The target was the phage gp6-like head-tail connector protein from Lactobacillales.

Target sequence: MVPITAEITKEYKELYVKESGLGVESDEVFKNNLTNAYQYVIEHSDDFDITKDRTGKMLVFDRARYVRANASELFYQNFLPDLNSFGFKLAMERDTSAS

Starting minibinder: LKNLTLKELKEEFDKLFGGKIGEKAEKRKPPPNRGMTKEEEEEAKSLYSEEEYKQLEEFHEAFQELKKKRKQ

Here is the predicted structure of the unmutated complex.
Amino acid sequence: MVPITAEITKEYKELYVKESGLGVESDEVFKNNLTNAYQYVIEHSDDFDITKDRTGKMLVFDRARYVRANASELFYQNFLPDLNSFGFKLAMERDTSAS
Amino acid sequence: LKNLTLKELKEEFDKLFGGKIGEKAEKRKPPPNRGMTKEEEEEAKSLYSEEEYKQLEEFHEAFQELKKKRKQ
């Protein structure tokens, strides 16, 4: 697991927080939320490098966004197939390169 | 499901849910910035049927067991 960078934090904010009258939280708060979301996605799918896998990065962003909205159980219920699918992809990639 | 290889498990999952991920993604509403109404939460929780959710959890559990075995 790689640390959440300022660049990743900025990208998340630009996609989901950049609206007039929003985003009074500090960048450290957003970075911590993204770090927690990254751990969650790894636990439910598999390990990956967020700087190299766009599918995983977007899942982390969606997790962080749902948690920020106090909807974390809804994320689990609605993204469980996405988490399964991503986990299968990562594990299959590992098997192919390990041959 | 527990006796399947990773490839077999993925193939069975894709058979049942491969097309549904895109369909459900279109139906998902972005959450409001500071929370959801009770109506929004209830509507969003009905995205998958109870039968579908049970199957999804079975696939998830089987995958987690495969990951655990591979660590050994």

All structures and effects were computed by comparing predicted interfaces, and none was measured.

## Variant 1

The binder edits p.Arg28Lys + p.Glu57Leu left predicted affinity about unchanged and were not kept. In the binder's loop, Lys28 preserved arginine's salt bridge to target Asp82 and contact with Phe79, while a hydrogen bond to target Tyr66 replaced that to the Asn78 backbone. In helix 3, Leu57 sat more closely against target Tyr76 and Leu80, without net benefit.

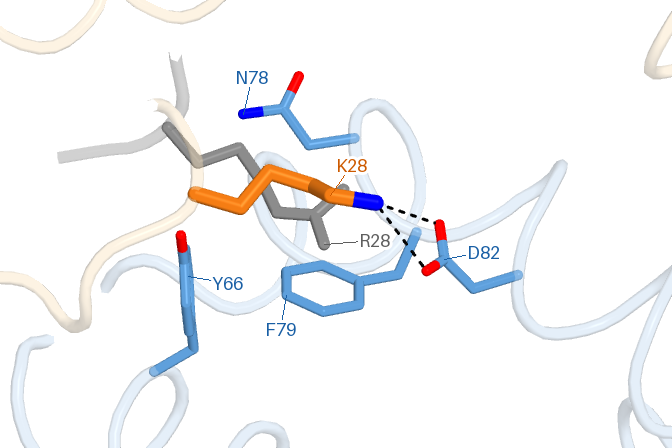
The p.Arg28Lys edit (old side chain gray, new orange) is shown with target Tyr66, Asn78, Phe79 and Asp82 (blue). In every panel, a dashed line is a polar contact in that particular model; the text counts only contacts that most of the models share.

## Variant 2

The pair p.Lys10Ala + p.Ala44Gly was predicted to be harmless but no better, so the incumbent stayed. In helix 1, Ala10 still met target Phe88 and also touched Met92. In helix 2, Gly44 lost contact with target Leu74 but kept the backbone hydrogen bond to Asn78, which needs no side chain.

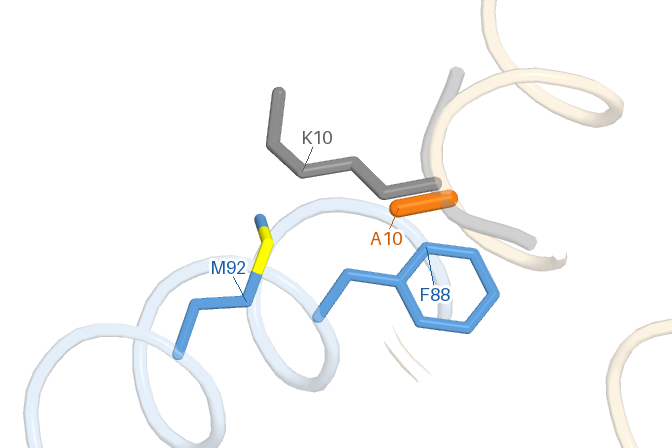
The p.Lys10Ala edit is shown with target Phe88 and Met92.

## Variant 3

With p.Asp14Glu, the design scored level with the incumbent, which was retained. Neither acidic side chain at this helix 1 position made lasting contact with the target.

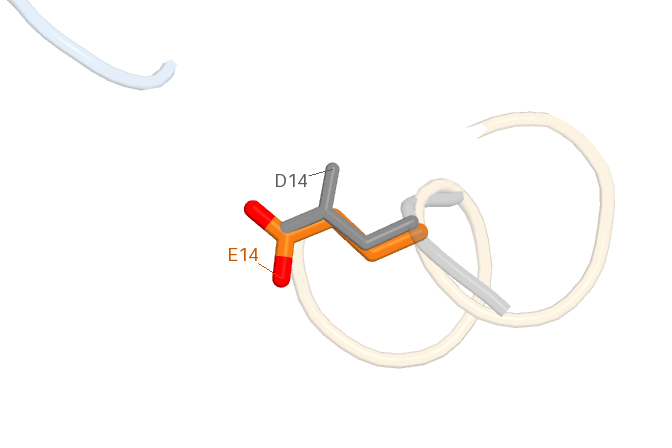
The p.Asp14Glu edit is shown, with no target residue close enough to draw.

## Variant 4

Predicted affinity was higher with p.Met36Phe + p.Leu56Ala, and both edits were carried forward. In the loop, Phe36 kept methionine's contacts with target Ala71 and Leu74 and added Tyr66, suggesting that a broad ring suited this nonpolar patch. In helix 3, the smaller Ala56 still met target Leu80 and Pro81 and hydrogen-bonded to Asn84 through its backbone. Binder Phe17 also reached target Pro81. Neither edit could be credited alone.

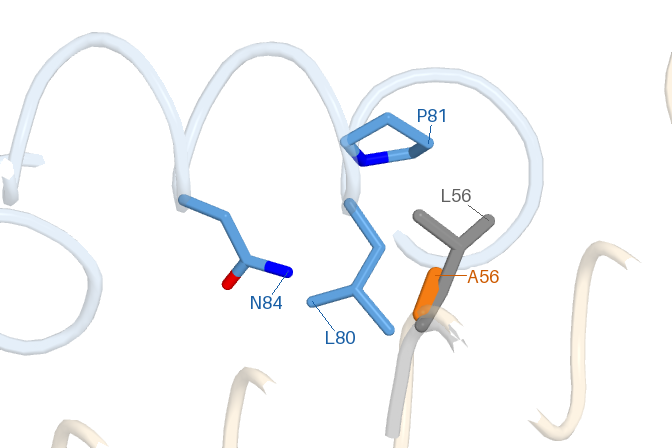
The p.Leu56Ala edit is shown with target Leu80, Pro81 and Asn84.

## Variant 5

The edits p.Pro31Leu + p.Lys67Ser had little effect on predicted affinity and were dropped. Like proline, Leu31 lay against target Arg65, Tyr66 and Ala69. In helix 3, Ser67 lost lysine's hydrogen bonds to the backbone of target Glu43 and Ser45, suggesting that these were dispensable here.

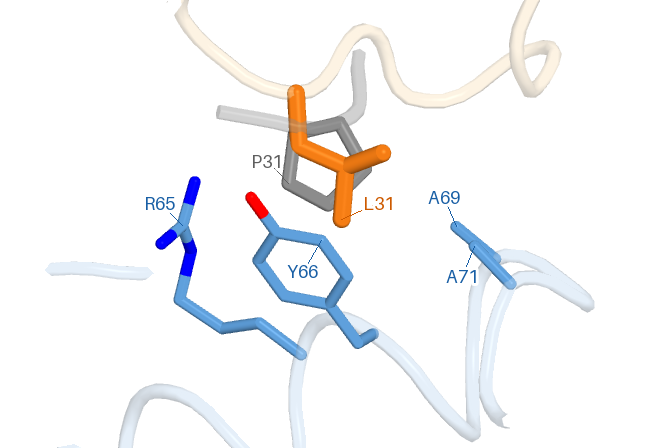
The p.Pro31Leu edit is shown with target Arg65, Tyr66, Ala69 and Ala71.

## Variant 6

The combination p.Lys10Tyr + p.Glu41Ile was expected to enhance affinity and became the incumbent. Tyr10 contacted both Phe88 and Met92 of the target, whereas lysine had met only Phe88. Alanine had also touched both in variant 2, so any advantage may have come from the ring's larger surface. In helix 2, Ile41 stayed peripheral, grazing target Asn70 and Leu74, and binder Phe36 gained a backbone hydrogen bond with target Ala69. The edits' shares were not separated.

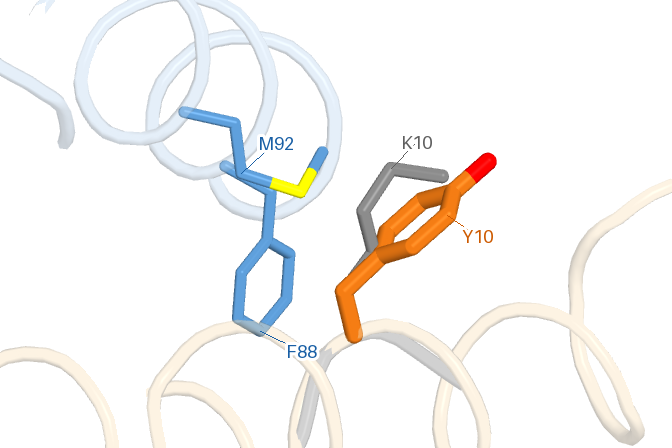
The p.Lys10Tyr edit is shown with target Phe88 and Met92.

## Variant 7

Predicted affinity was far lower with p.Pro31Glu + p.Phe63His, which were rejected. Glu31 lost proline's contacts with target Arg65 and Tyr66. In helix 3, Phe63 had rested against target Ser45, Gly87, Phe88 and Ala91, but the smaller, more polar histidine retained only Gly87 and Phe88. Binder His60 also lost its hydrogen bond to target Asn84. Poorer packing at either edited site could have contributed.

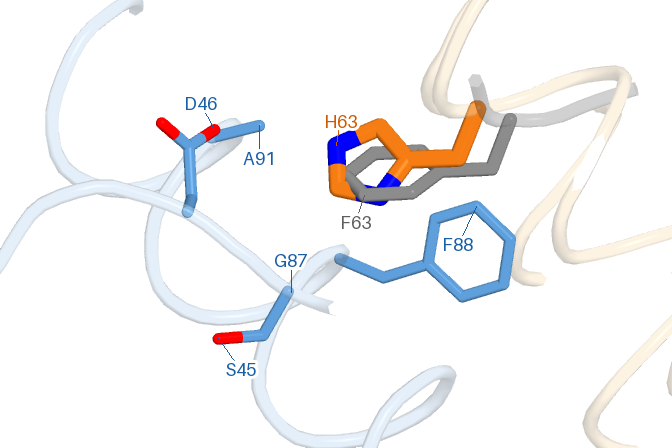
The p.Phe63His edit is shown with target Ser45, Gly87, Phe88 and Ala91.

## Variant 8

The pair p.Leu6Arg + p.Arg28Leu scored far below the incumbent and was discarded. In helix 1, Arg6 formed a salt bridge with target Asp95 but lost Met92, placing a charge beside nonpolar Phe88 and Ala91. Leu28 gave up arginine's interactions with target Phe79, Asp82 and the Asn78 backbone. The new salt bridge apparently did not offset these losses.

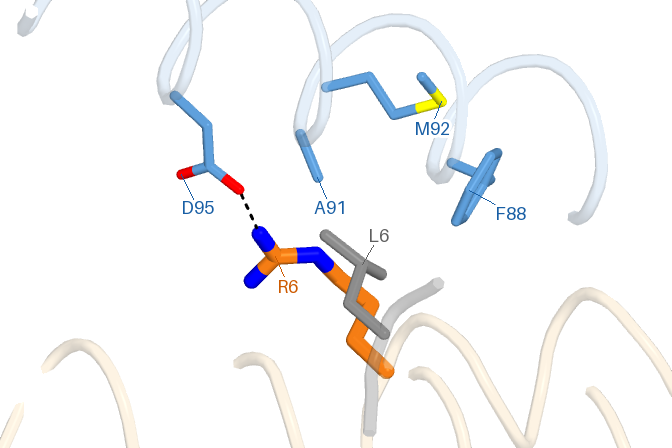
The p.Leu6Arg edit is shown with target Phe88, Ala91, Met92 and Asp95.

## Variant 9

The edits p.Arg28Asn + p.Lys45Arg were expected to reduce affinity sharply and were not kept. In helix 2, Arg45 added a hydrogen bond to target Gln77, which lysine had only touched. The short, neutral Asn28 contacted target Tyr66 and Asn78, as Lys28 had, but lost Phe79 and the Asp82 salt bridge. Together with variants 1 and 8, this suggested a need for a long, positive side chain, although position 28 was never edited alone.

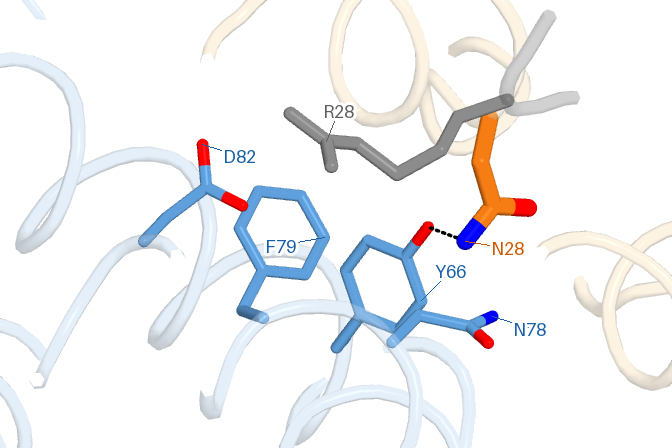
The p.Arg28Asn edit is shown with target Tyr66, Asn78, Phe79 and Asp82.

## Variant 10

Combining p.Phe13Ala + p.Phe63Met was predicted to be very harmful, and the incumbent stood. In helix 1, Phe13 had spanned target Pro81, Asn84, Ser85 and Phe88, all of which alanine lost. Met63 retained only target Phe88. Removing both rings probably left much of this helical surface poorly covered.

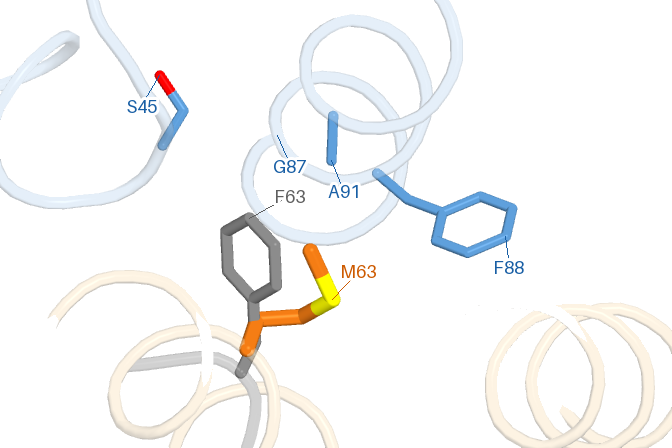
The p.Phe63Met edit is shown with target Ser45, Gly87, Phe88 and Ala91.

## Variant 11

The single edit p.Ala44Leu lowered predicted affinity and was rejected. Leucine kept alanine's contact with target Leu74 and backbone hydrogen bond to Asn78. Elsewhere, binder Phe36 lost its hydrogen bond with target Ala69, and binder Tyr53 lost contact with target Tyr76. Since glycine had been tolerated, the extra bulk may have shifted the interface, though the local contacts did not explain the decline.

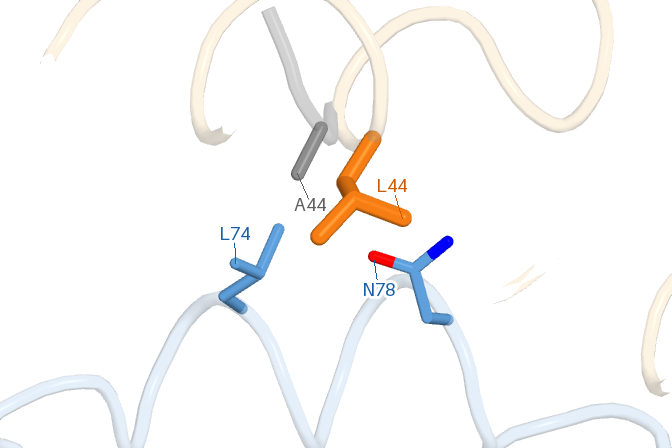
The p.Ala44Leu edit is shown with target Leu74 and Asn78.

## Variant 12

The reversions p.Tyr10Lys + p.Ala56Leu scored below the incumbent, so Tyr10 and Ala56 remained. Lys10 lost target Met92. Leu56 made the same contacts as alanine, but binder Phe17 no longer reached target Pro81, possibly because of crowding. At least one of the retained residues therefore appeared useful.

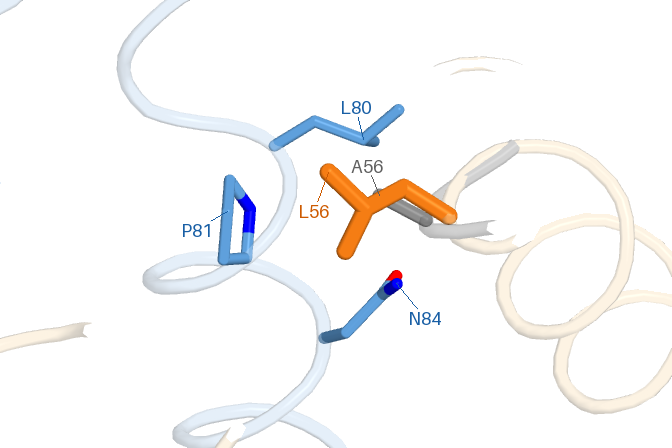
The p.Ala56Leu edit is shown with target Leu80, Pro81 and Asn84.

## Variant 13

Predicted affinity was lower with p.Phe13Tyr + p.Ile21Arg, and neither was kept. Tyr13 preserved phenylalanine's contacts and added hydrogen bonds to target Ser85 and the Pro81 backbone. Also in helix 1, Arg21 traded isoleucine's contact with target Pro81 for a hydrogen bond to Ser85. Stripping water from these polar groups may have cost more than the bonds returned.

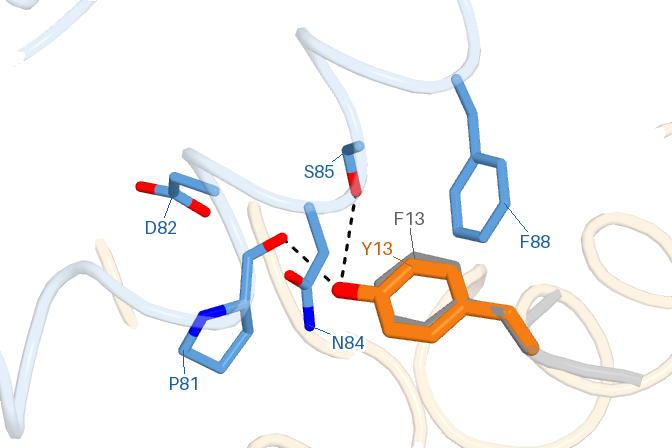
The p.Phe13Tyr edit is shown with target Pro81, Asn84, Ser85 and Phe88.

## Variant 14

The pair p.Lys29Tyr + p.His60Ser was predicted to be harmful and was dropped. In the loop, Tyr29 formed a backbone hydrogen bond to target Tyr66, which lysine had only brushed. In helix 3, Ser60 lost histidine's hydrogen bond to target Asn84 and most of its contact with His44 and Leu80, making it the likelier cause.

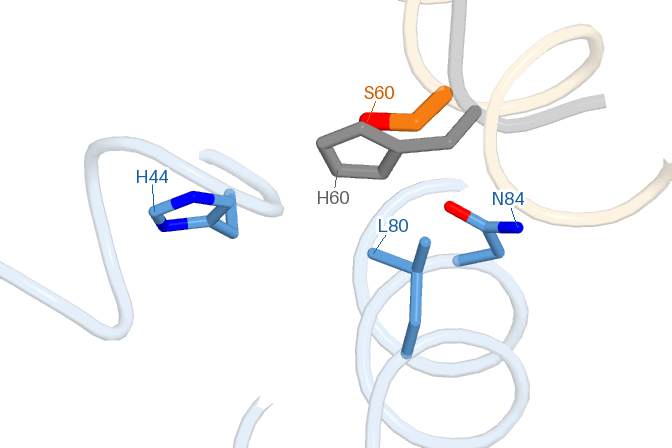
The p.His60Ser edit is shown with target His44, Leu80 and Asn84.

## Variant 15

On its own, p.Asn33Asp scored above the incumbent and replaced it. This loop residue lost its contact with target Ser20 and lay loosely near Tyr16 and Lys18. Attraction to Lys18 may have helped, but no salt bridge formed. Binder Lys29 gained a backbone hydrogen bond to target Tyr66, and binder Arg70 switched its salt bridge from target Asp95 to Asp46, nearing the like-charged Arg94. These contacts did not clearly explain the gain.

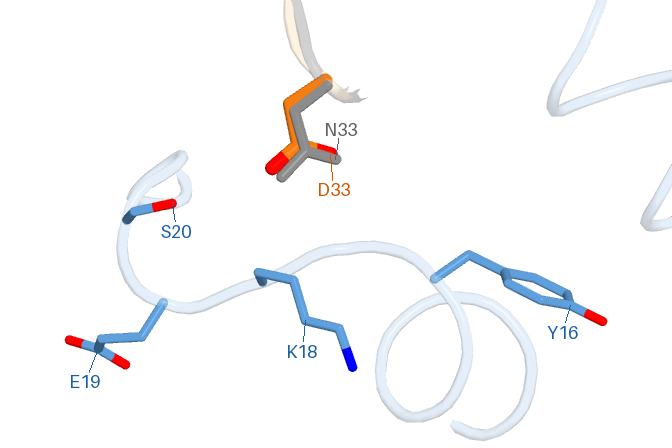
The p.Asn33Asp edit is shown with target Tyr16, Lys18, Glu19 and Ser20.

## Variant 16

The edits p.Phe63Tyr + p.Arg70Tyr were expected to reduce affinity greatly and were rejected. Tyr63 hydrogen-bonded to the backbone of target Ser45 and Gly87 but lost Ala91. Further along helix 3, Tyr70 made no stable contact, forfeiting the salt bridge to target Asp46. Every replacement of Phe63 had lost target Ala91 and scored far lower, though always alongside another edit.

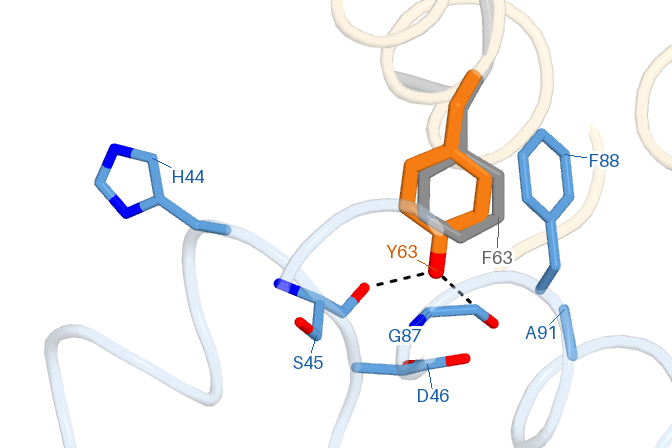
The p.Phe63Tyr edit is shown with target Ser45, Asp46, Gly87, Phe88 and Ala91.

## Final design and target preferences

Variant 15 was the best overall, carrying p.Lys10Tyr + p.Asn33Asp + p.Met36Phe + p.Glu41Ile + p.Leu56Ala. Its predicted affinity was far higher than that of the starting design, and its interface was modelled with confidence.

Final sequence: LKNLTLKELYEEFDKLFGGKIGEKAEKRKPPPDRGFTKEEIEEAKSLYSEEEYKQAEEFHEAFQELKKKRKQ

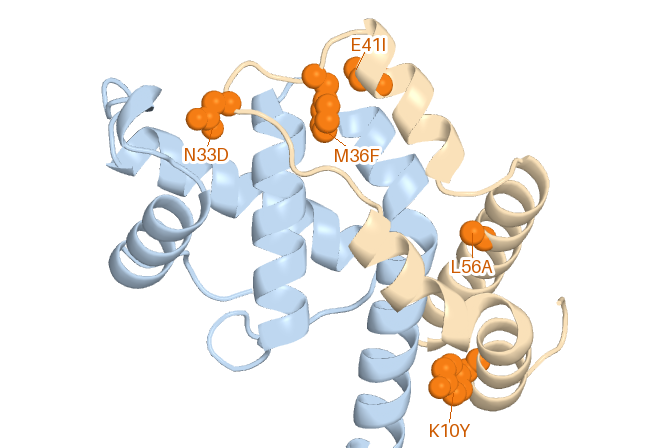
The final complex is shown with the target pale blue, the binder pale orange and side chains that differ from the start as orange spheres.

The predictions favored broad, mostly nonpolar coverage of the target surface from Leu80 to Met92, supplied by binder Leu6, Tyr10, Phe13, Ile21 and Phe63, with His60 bonding to target Asn84. They also favored Phe36 against target Tyr66, Ala71 and Leu74, arginine or lysine at binder position 28 opposite target Asp82, aspartate at 33, and small side chains at 44 and possibly 56. Binder Pro31 could be leucine, and Arg70 was retained near an acidic target residue.

They disfavored shrinking Phe13 or His60, replacing Phe63, enlarging Ala44, removing the charge at 28, and putting charges at nonpolar binder positions 6, 21 or 31. Added hydrogen bonds or salt bridges did not rescue variants that lost packing. Because most edits were paired, only the preferences for Asp33 over asparagine and Ala44 over leucine were isolated.